User: The target is a DUF3592 domain-containing protein from Acidobacteriota, possibly just one domain of it.

Target: MNILNYFRRKKVDDQATQRARLLAGGRITEGRIIDITTDANGALTNIFYTYQAGGVDYESSQMLDTEQQQRLTNFVLGTTVTVRFDPRQPGNSIVV

Starting binder, an 80-residue miniprotein: NLNNQNNRLYVGGLRVRFWEDPDGTVVFRFLPRPTPAEEAERGRRRLEPLAEVRAAAGLSREEVERIAREAAAEVARALQ

The two are predicted to dock like this:
Amino acid sequence: MNILNYFRRKKVDDQATQRARLLAGGRITEGRIIDITTDANGALTNIFYTYQAGGVDYESSQMLDTEQQQRLTNFVLGTTVTVRFDPRQPGNSIVV
Amino acid sequence: NLNNQNNRLYVGGLRVRFWEDPDGTVVFRFLPRPTPAEEAERGRRRLEPLAEVRAAAGLSREEVERIAREAAAEVARALQ
């Protein structure tokens, strides 16, 4: 087994586990897309978003997953999005 | 993982945005600190970065902050 492939697979599994946890039990707030990136072909790759939790402003980023890439118009600059966050660590968040 | 975490970072009067792209590379964009008017328009217009730096994959948060400080100093000197 290639150790580098093991670490890459484990990193992907951790992200999916975090997303599932926040979808199941995270608190919900409204956020806004404030920036994006694209790959060399122009395909949207990362989104940047801001939100407020407990009176504190947060900014974060996310790579889009396969399902989100099927609805890209939801993630253009300035779009309001649903953010789920960990109330114990509100900087840990996802965009739904 | 650097994504899905709070990444509001200011260094030397610059706003620093960092993330991991799909190949795992950590990328930094250095932006001017927004004015109050620009903050009121956030999400409607993209701020132009002053510089972009691509670094290695797998950086820790501490390494990101160190690189941001070093690169921000370089960006600030280039504006002089």
């Amino acid at each position: 087994m290639n150790i580098l492939n093991y670490f890459r697979r484990k990193k992907v599994d951790d992200q999916a586990t975090q997303r599932a946890r926040l979808l199941a039990g995270g608190r919900i707030t409204e956020g806004r897309i404030i920036d994006i990136t694209t790959d060399a072909n122009g395909a949207l790759t990362n989104i940047f978003y801001t939100y407020q939790a407990g009176g504190v402003d947060y900014e974060s980023s996310q790579m889009l997953d396969t399902e989100q890439q099927q609805r890209l118009t939801n993630f253009v600059l300035g779009t309001t999005v649903t953010v789920r966050f960990d109330p114990r660590q509100p900087g840990n968040s996802i965009v739904v | 993982n650097l994504n899905n975490q709070n990444n509001r970072l200011y260094v030397g009067g610059l706003r620093v945005r960092f993330w991991e792209d799909p190949d795992g590379t950590v990328v930094f964009r250095f932006l001017p600190r927004p004015t109050p008017a620009e903050e009121a328009e956030r999400g409607r217009r993209r701020l132009e970065p002053l510089a972009e730096v691509r670094a290695a994959a797998g950086l820790s948060r501490e390494e990101v902050e160190r690189i941001a400080r070093e690169a921000a100093a370089e960006v600030a000197r280039a504006l002089q």

Where does it sit?

Model: Mainly on the target's strands, around Asp35, Phe48 and the stretch from Asp57 to Ser61. All structures here are computed, and each effect on binding is a model's judgment of the interface, not a measurement. Swaps are made in the binder, each time in the best design so far, and their contact partners belong to the target.

User: Round 1 makes E39Y and R42I. Helical Glu39 has no steady partner, and loop residue Arg42 rests on Thr50. What happens?

Model: The pair is expected to hurt badly, leaving no reliable pose. The old contacts do little to explain why.

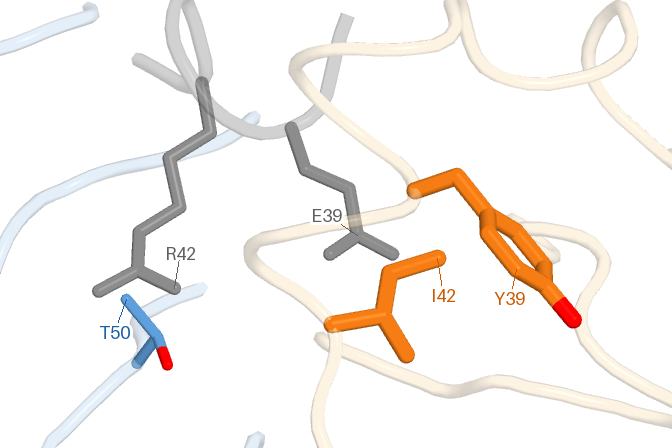
R42I and E39Y near target Thr50, overlaid on the earlier pose, with old side chains gray, new ones orange and target residues blue. In every panel, a dashed line is a polar contact in that particular model; some don't hold up in repeat predictions, and the text doesn't count them.

User: Round 2 tries N4E, N7R and R8K. Loop residues Asn4 and Asn7 make backbone hydrogen bonds, Asn4 with Ser60, Ser61 and Ser93, and Asn7 with Glu59. Arg8 forms salt bridges with Asp57 and Glu59.

Model: These are predicted to be very damaging, and the binder's placement becomes uncertain. Bulkier, charged side chains may disturb the loop's backbone pairing.

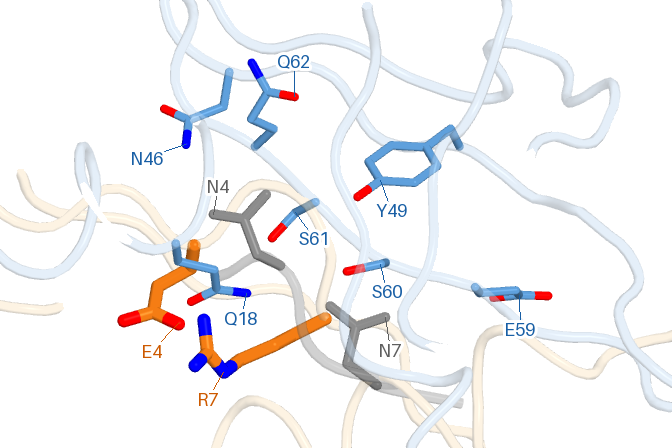
N4E and N7R near target Glu59, Ser60 and Ser61, overlaid on the earlier pose.

User: Round 3 combines N4H, N6R, R29K and R44Y. Asn4 bonds to those serines, Asn6 to Glu59 and Gly91. Arg29 pairs with Asp35, and Arg44 grazes Leu77.

Model: Predicted damage is severe, with no dependable pose. The loop may again be disturbed, or lysine may fit Asp35 less well. The starting design remains the best so far.

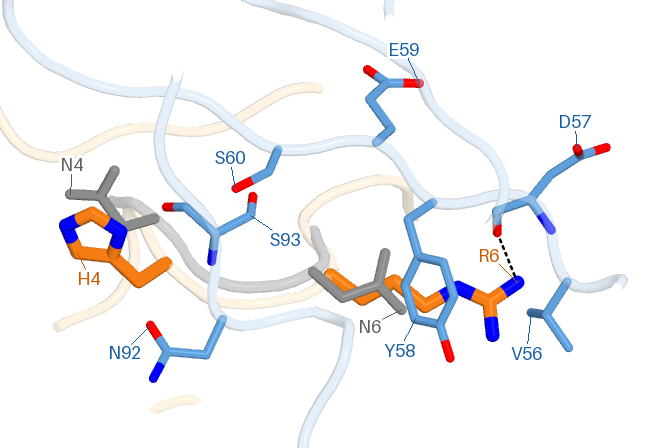
N4H and N6R near target Tyr58, Glu59 and Ser93.

User: Round 4 brings P22R, E39Y, R42I and A71R. Loop residue Pro22 lies against Thr45 and Met63, Arg42 against Thr50. Glu39 and Ala71 lack steady partners.

Model: This set is expected to help, and all four carry forward. Arg22 keeps Met63 and forms a salt bridge with target Asp39, while Ile42 packs against Ile34. Tyr39 and Arg71 make no lasting contact, and binder Glu20 loses its backbone bond to Asn46. The new charge pair and hydrophobic contact may contribute, but round 1 shows that E39Y and R42I are not enough by themselves.

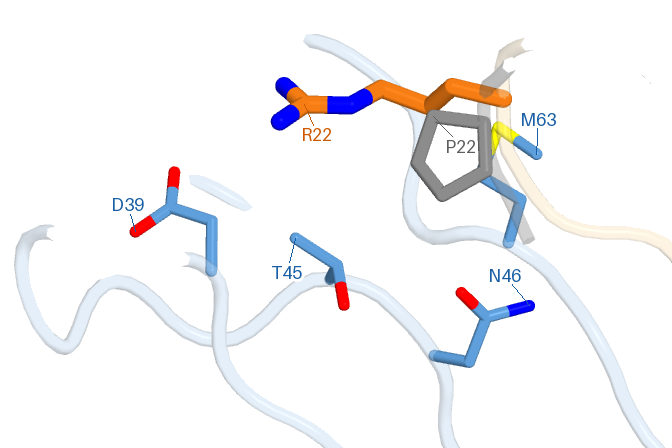
P22R with target Asp39, Thr45 and Met63.

User: Round 5 is W19S, R29W and G58T. Strand residue Trp19 covers Thr37 and Phe48, Arg29 pairs with Asp35, and Gly58 brushes Phe7.

Model: It is expected to hurt greatly, and no convincing pose emerges. Serine probably cannot replace the aromatic packing, nor tryptophan the salt bridge.

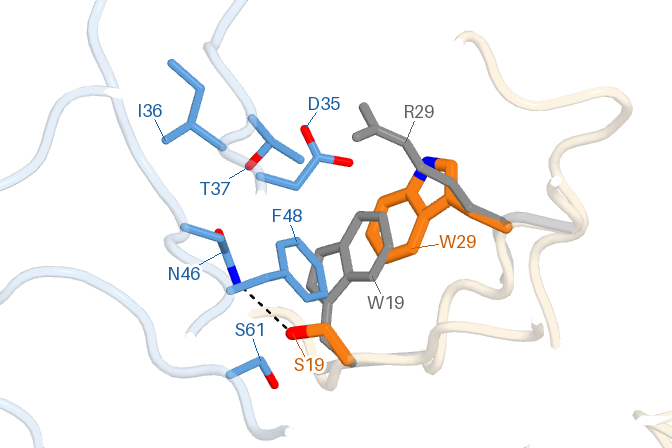
W19S and R29W near target Asp35, Thr37 and Phe48.

User: What about Q5T, I42W, G43S and R44S in round 6? Gln5's backbone bonds to Ser60, and Gly43's to Gly78. Ile42 touches Ile34, and Arg44 has no steady partner.

Model: They are predicted to be highly damaging. Thr5, Trp42 and Ser43 only skim the target, and Ser44 stays unengaged. Binder Tyr39 gains a hydrogen bond to Thr50, but Asn3 and Asn4 lose bonds to Ser61, and Asn6 leaves Tyr58. Both loops seem to sit less snugly.

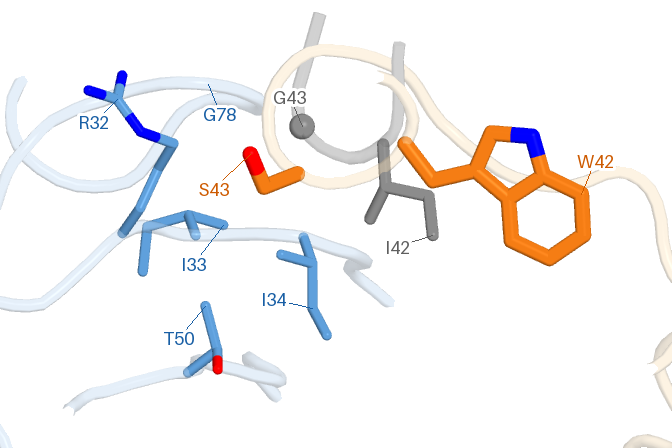
G43S and I42W near target Ile34 and Gly78.

User: Round 7 makes N6D, N7G and R17Y. Both asparagines bond to Glu59's backbone. Strand residue Arg17 lies on Ile34 and Phe48 and pairs with Asp35.

Model: A large loss in binding is predicted, without a trustworthy pose. Tyrosine removes a salt bridge, aspartate may repel Glu59, and glycine may loosen the loop.

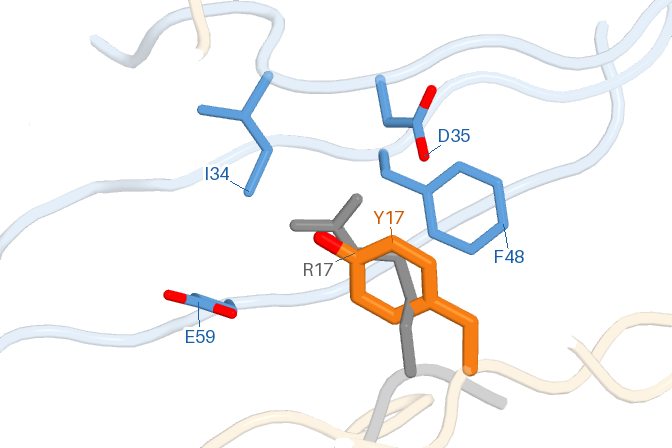
R17Y near target Ile34, Asp35 and Phe48.

User: Round 8 tries N1D, L2R and E20V. Asn1 hydrogen-bonds to Gln15, Leu2 grazes Ser61, and strand residue Glu20 pairs with Lys11.

Model: Expect these to hurt substantially, as the model cannot settle on a placement. Losing the charge partner of target Lys11 is one plausible cause.

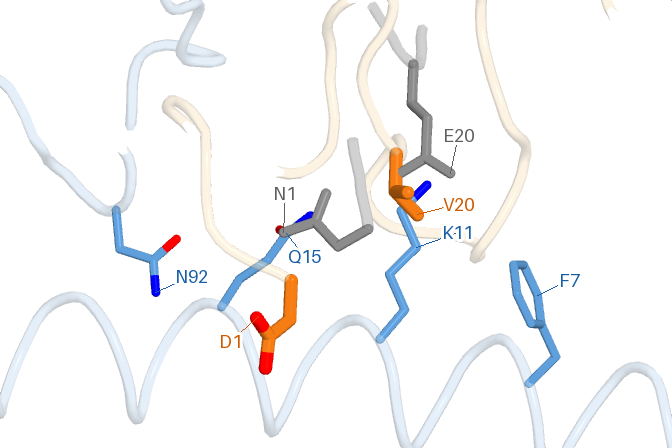
N1D and E20V near target Lys11 and Gln15, overlaid on the earlier pose.

User: Round 9 has L2I, R17K, E20L and I42K. Leu2 skims Ser61, Arg17 pairs with Asp35, Glu20 pairs with Lys11, and Ile42 meets Ile34.

Model: The combination is predicted to be very damaging, with the pose unresolved. Lysine keeps position 17's charge but lacks arginine's flat, hydrogen-bonding tip. The lost acid at 20 or the new charge at 42 could matter as much.

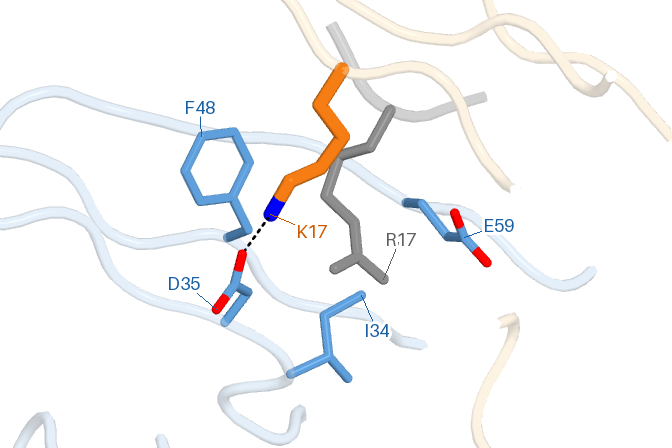
R17K near target Asp35 and Phe48.

User: Round 10 joins E20I and R22A. Glu20 forms a salt bridge with Lys11, and Arg22 with Asp39.

Model: Together they are expected to hurt badly, giving no credible pose. Neither replacement can pair with a charge, and alanine offers target Met63 little to pack against, which may explain it.

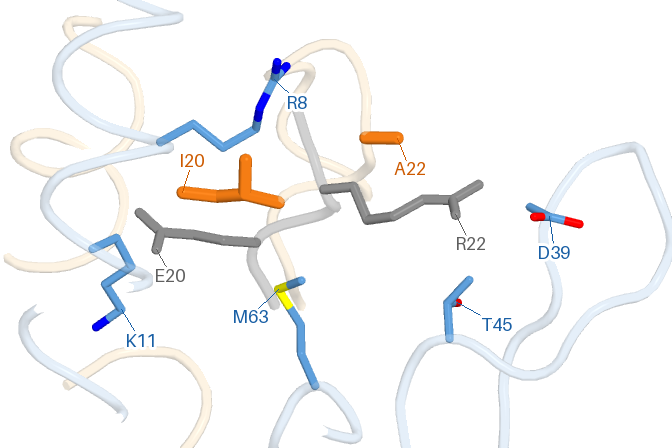
E20I and R22A near target Lys11, Asp39 and Met63.

User: In round 11, the swaps are R15L and G24M. Both sit in strands, where Arg15 pairs with Glu59 and Gly24 just reaches Lys11.

Model: The prediction is heavy damage and an uncertain placement. Leucine cannot balance Glu59's charge, and methionine may crowd the space glycine leaves.

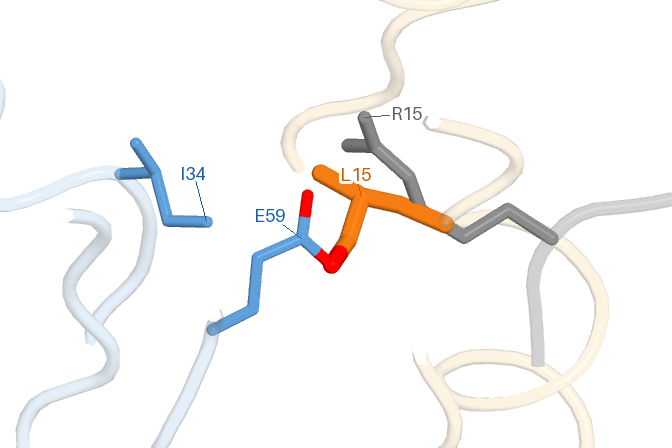
R15L near target Ile34 and Glu59.

User: Round 12 alters one loop with I42S, G43T and R44I. Ile42 contacts Ile34, Gly43 bonds to Gly78's backbone, and Arg44 is unengaged.

Model: This is expected to hurt severely, and no firm pose results. Serine gives up hydrophobic bulk, and branched threonine may resist a backbone shape that glycine allows.

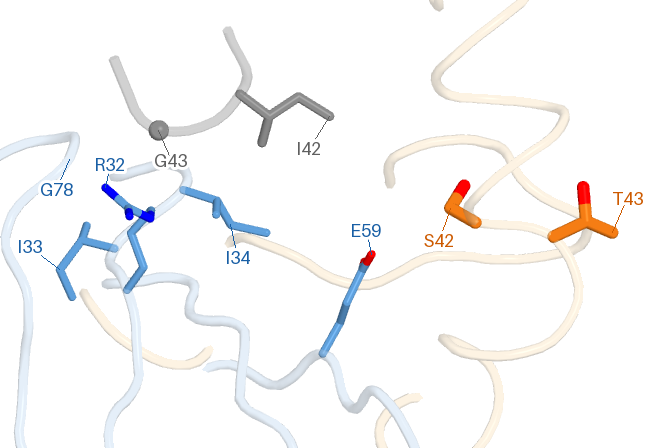
G43T and I42S near target Ile34 and Gly78, overlaid on the earlier pose.

User: Round 13 uses N7Y, R17L and W19L. Asn7's backbone bonds to Glu59, Arg17 pairs with Asp35, and both Arg17 and Trp19 lean on Phe48.

Model: These are predicted to be strongly damaging, with no reliable placement. Hydrophobicity alone may not suit this patch, since leucine supplies neither a charge nor a broad ring.

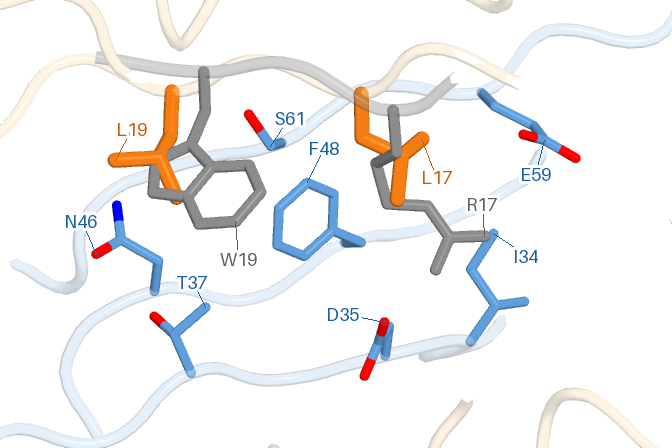
W19L and R17L near target Asp35, Thr37 and Phe48.

User: Round 14 makes N4L, R8E, R22Y and R44E. Asn4 bonds to Ser61 and Ser93, Arg8 lies on Asp57 and Glu59, Arg22 pairs with Asp39, and Arg44 is free.

Model: Binding is expected to suffer greatly, and the pose is unclear. Glutamate at 8 could repel the target's acids, and leucine lacks Asn4's hydrogen-bonding amide. Round 4's design is still the best so far.

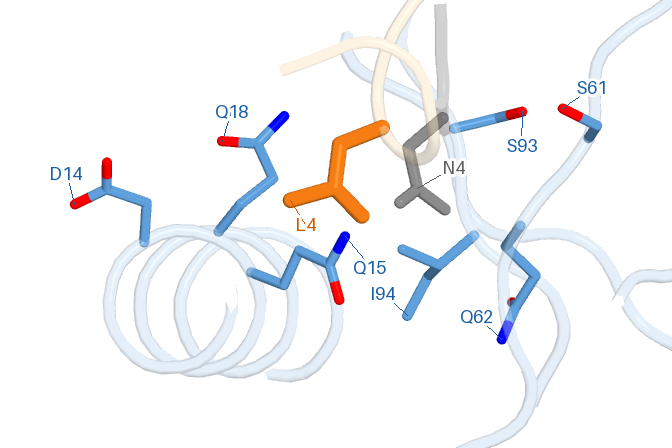
N4L near target Ser61, Gln62 and Ser93.

User: Round 15 tries R8T, R22P and A56P. Arg8 contacts Asp57 and Glu59, Arg22 contacts Asp39 and Met63, and loop residue Ala56 has no steady partner.

Model: The trio is predicted to be advantageous and is kept. Thr8 packs on and hydrogen-bonds to Glu59, Pro22 returns to Thr45 and Met63, and Pro56 stays off the target. Binder Asn4 gains hydrogen bonds to Tyr49 and Gln62, while Arg17 packs less against Asp35. Threonine suits strands and prolines may stiffen loops, though no swap is isolated. Neither replaced arginine appears essential.

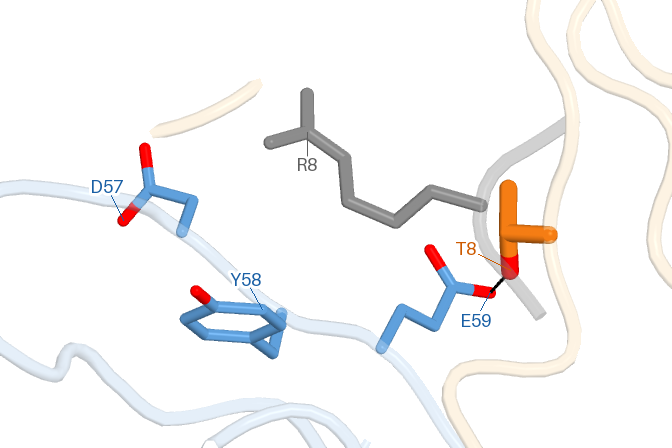
R8T with target Asp57, Tyr58 and Glu59.

User: Round 16 pairs N6H with T8V. Asn6 rests on Tyr58 and bonds to Glu59, Ser60 and Gly91. Thr8 bonds to Glu59.

Model: Both carry forward, as the pair is expected to help. His6 packs on Tyr58 and Glu59 and keeps the bonds to the Glu59 and Gly91 backbones. Val8 touches Glu59 without a hydrogen bond. Binder Asn1 loses packing on Gln15, Asn4 its bond to Tyr49, and positions 6 and 7 their bonds to Ser60. Ring packing and valine's preference for strands may outweigh those losses.

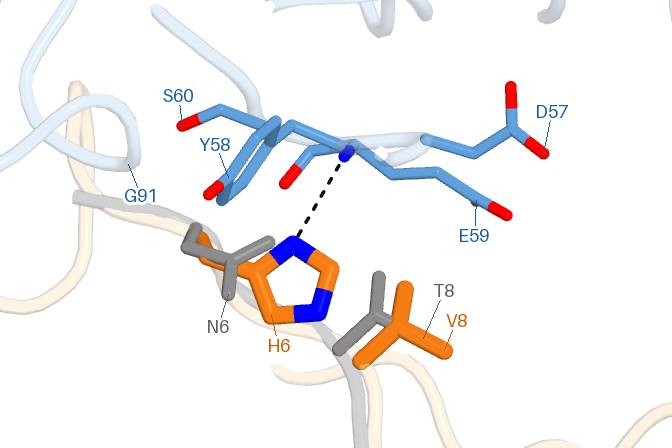
N6H and T8V with target Tyr58, Glu59 and Gly91.

User: Round 17 is E20R, D21N and G43R. Glu20 pairs with Lys11 and again bonds to Asn46. Asp21 grazes Asn46 and Met63, and Gly43 now only skims Arg32, Gly78 and their neighbors.

Model: Here the swaps are predicted to be very damaging. Arg20 sits near target Lys11, and Arg43 presses on target Arg32, so repulsion is a likely cause. Asn21 still makes only glancing contact, and binder Asn3 loses its bond to Ser61.

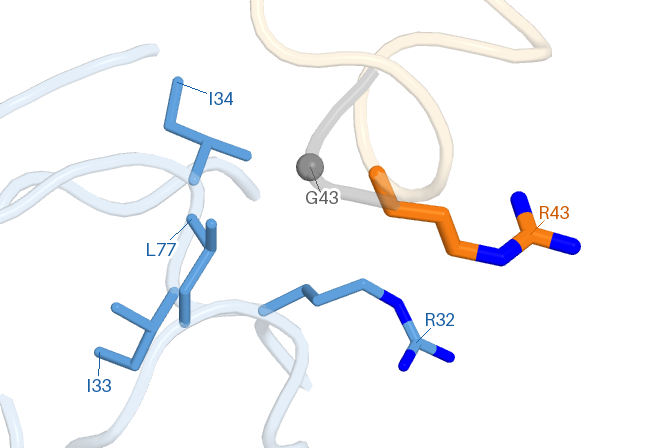
G43R near target Arg32 and Ile34.

User: Which design is best overall?

Model: The one from round 16, carrying N6H, R8V, E39Y, R42I, A56P and A71R. Its interface is confidently modelled and predicted to be far better than the start's. Binder Tyr39 now packs on Asp57 and hydrogen-bonds to Glu59.

Final binder: NLNNQHNVLYVGGLRVRFWEDPDGTVVFRFLPRPTPAEYAEIGRRRLEPLAEVRAPAGLSREEVERIARERAAEVARALQ

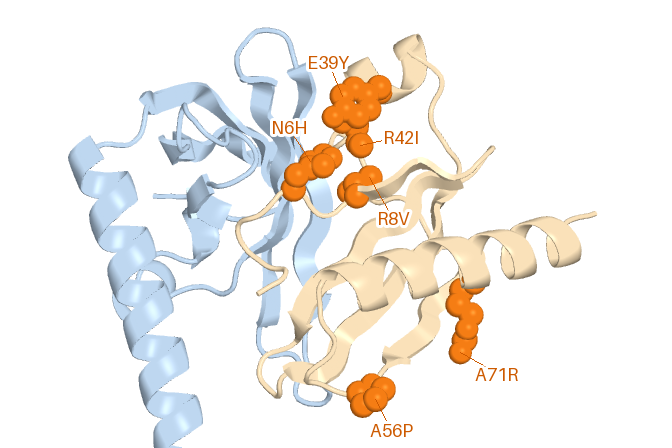
The final complex, with the target pale blue, the binder pale orange and side chains that differ from the start as orange spheres.

User: What does this target want from a binder?

Model: The predictions favor a loop at binder positions 3 to 7 that hydrogen-bonds along target Glu59 to Ser61 and to Gly91 and Ser93. Asparagine suits 4 and 7, histidine at 6 packs against Tyr58, and a compact, branched residue follows at 8.

They also favor matched charges, with binder Arg15 facing Glu59, Arg17, Arg29 and Arg46 around Asp35, and Glu20 facing Lys11. Packing comes from Trp19 on Phe48, Pro22 on Met63 and Ile42 on Ile34.

They disfavor positive charges beside target Lys11 or Arg32, hydrophobic replacements in those salt bridges, a smaller residue at 19, and any of the tried replacements for Gly43. Because swaps always came in groups, each preference is an inference.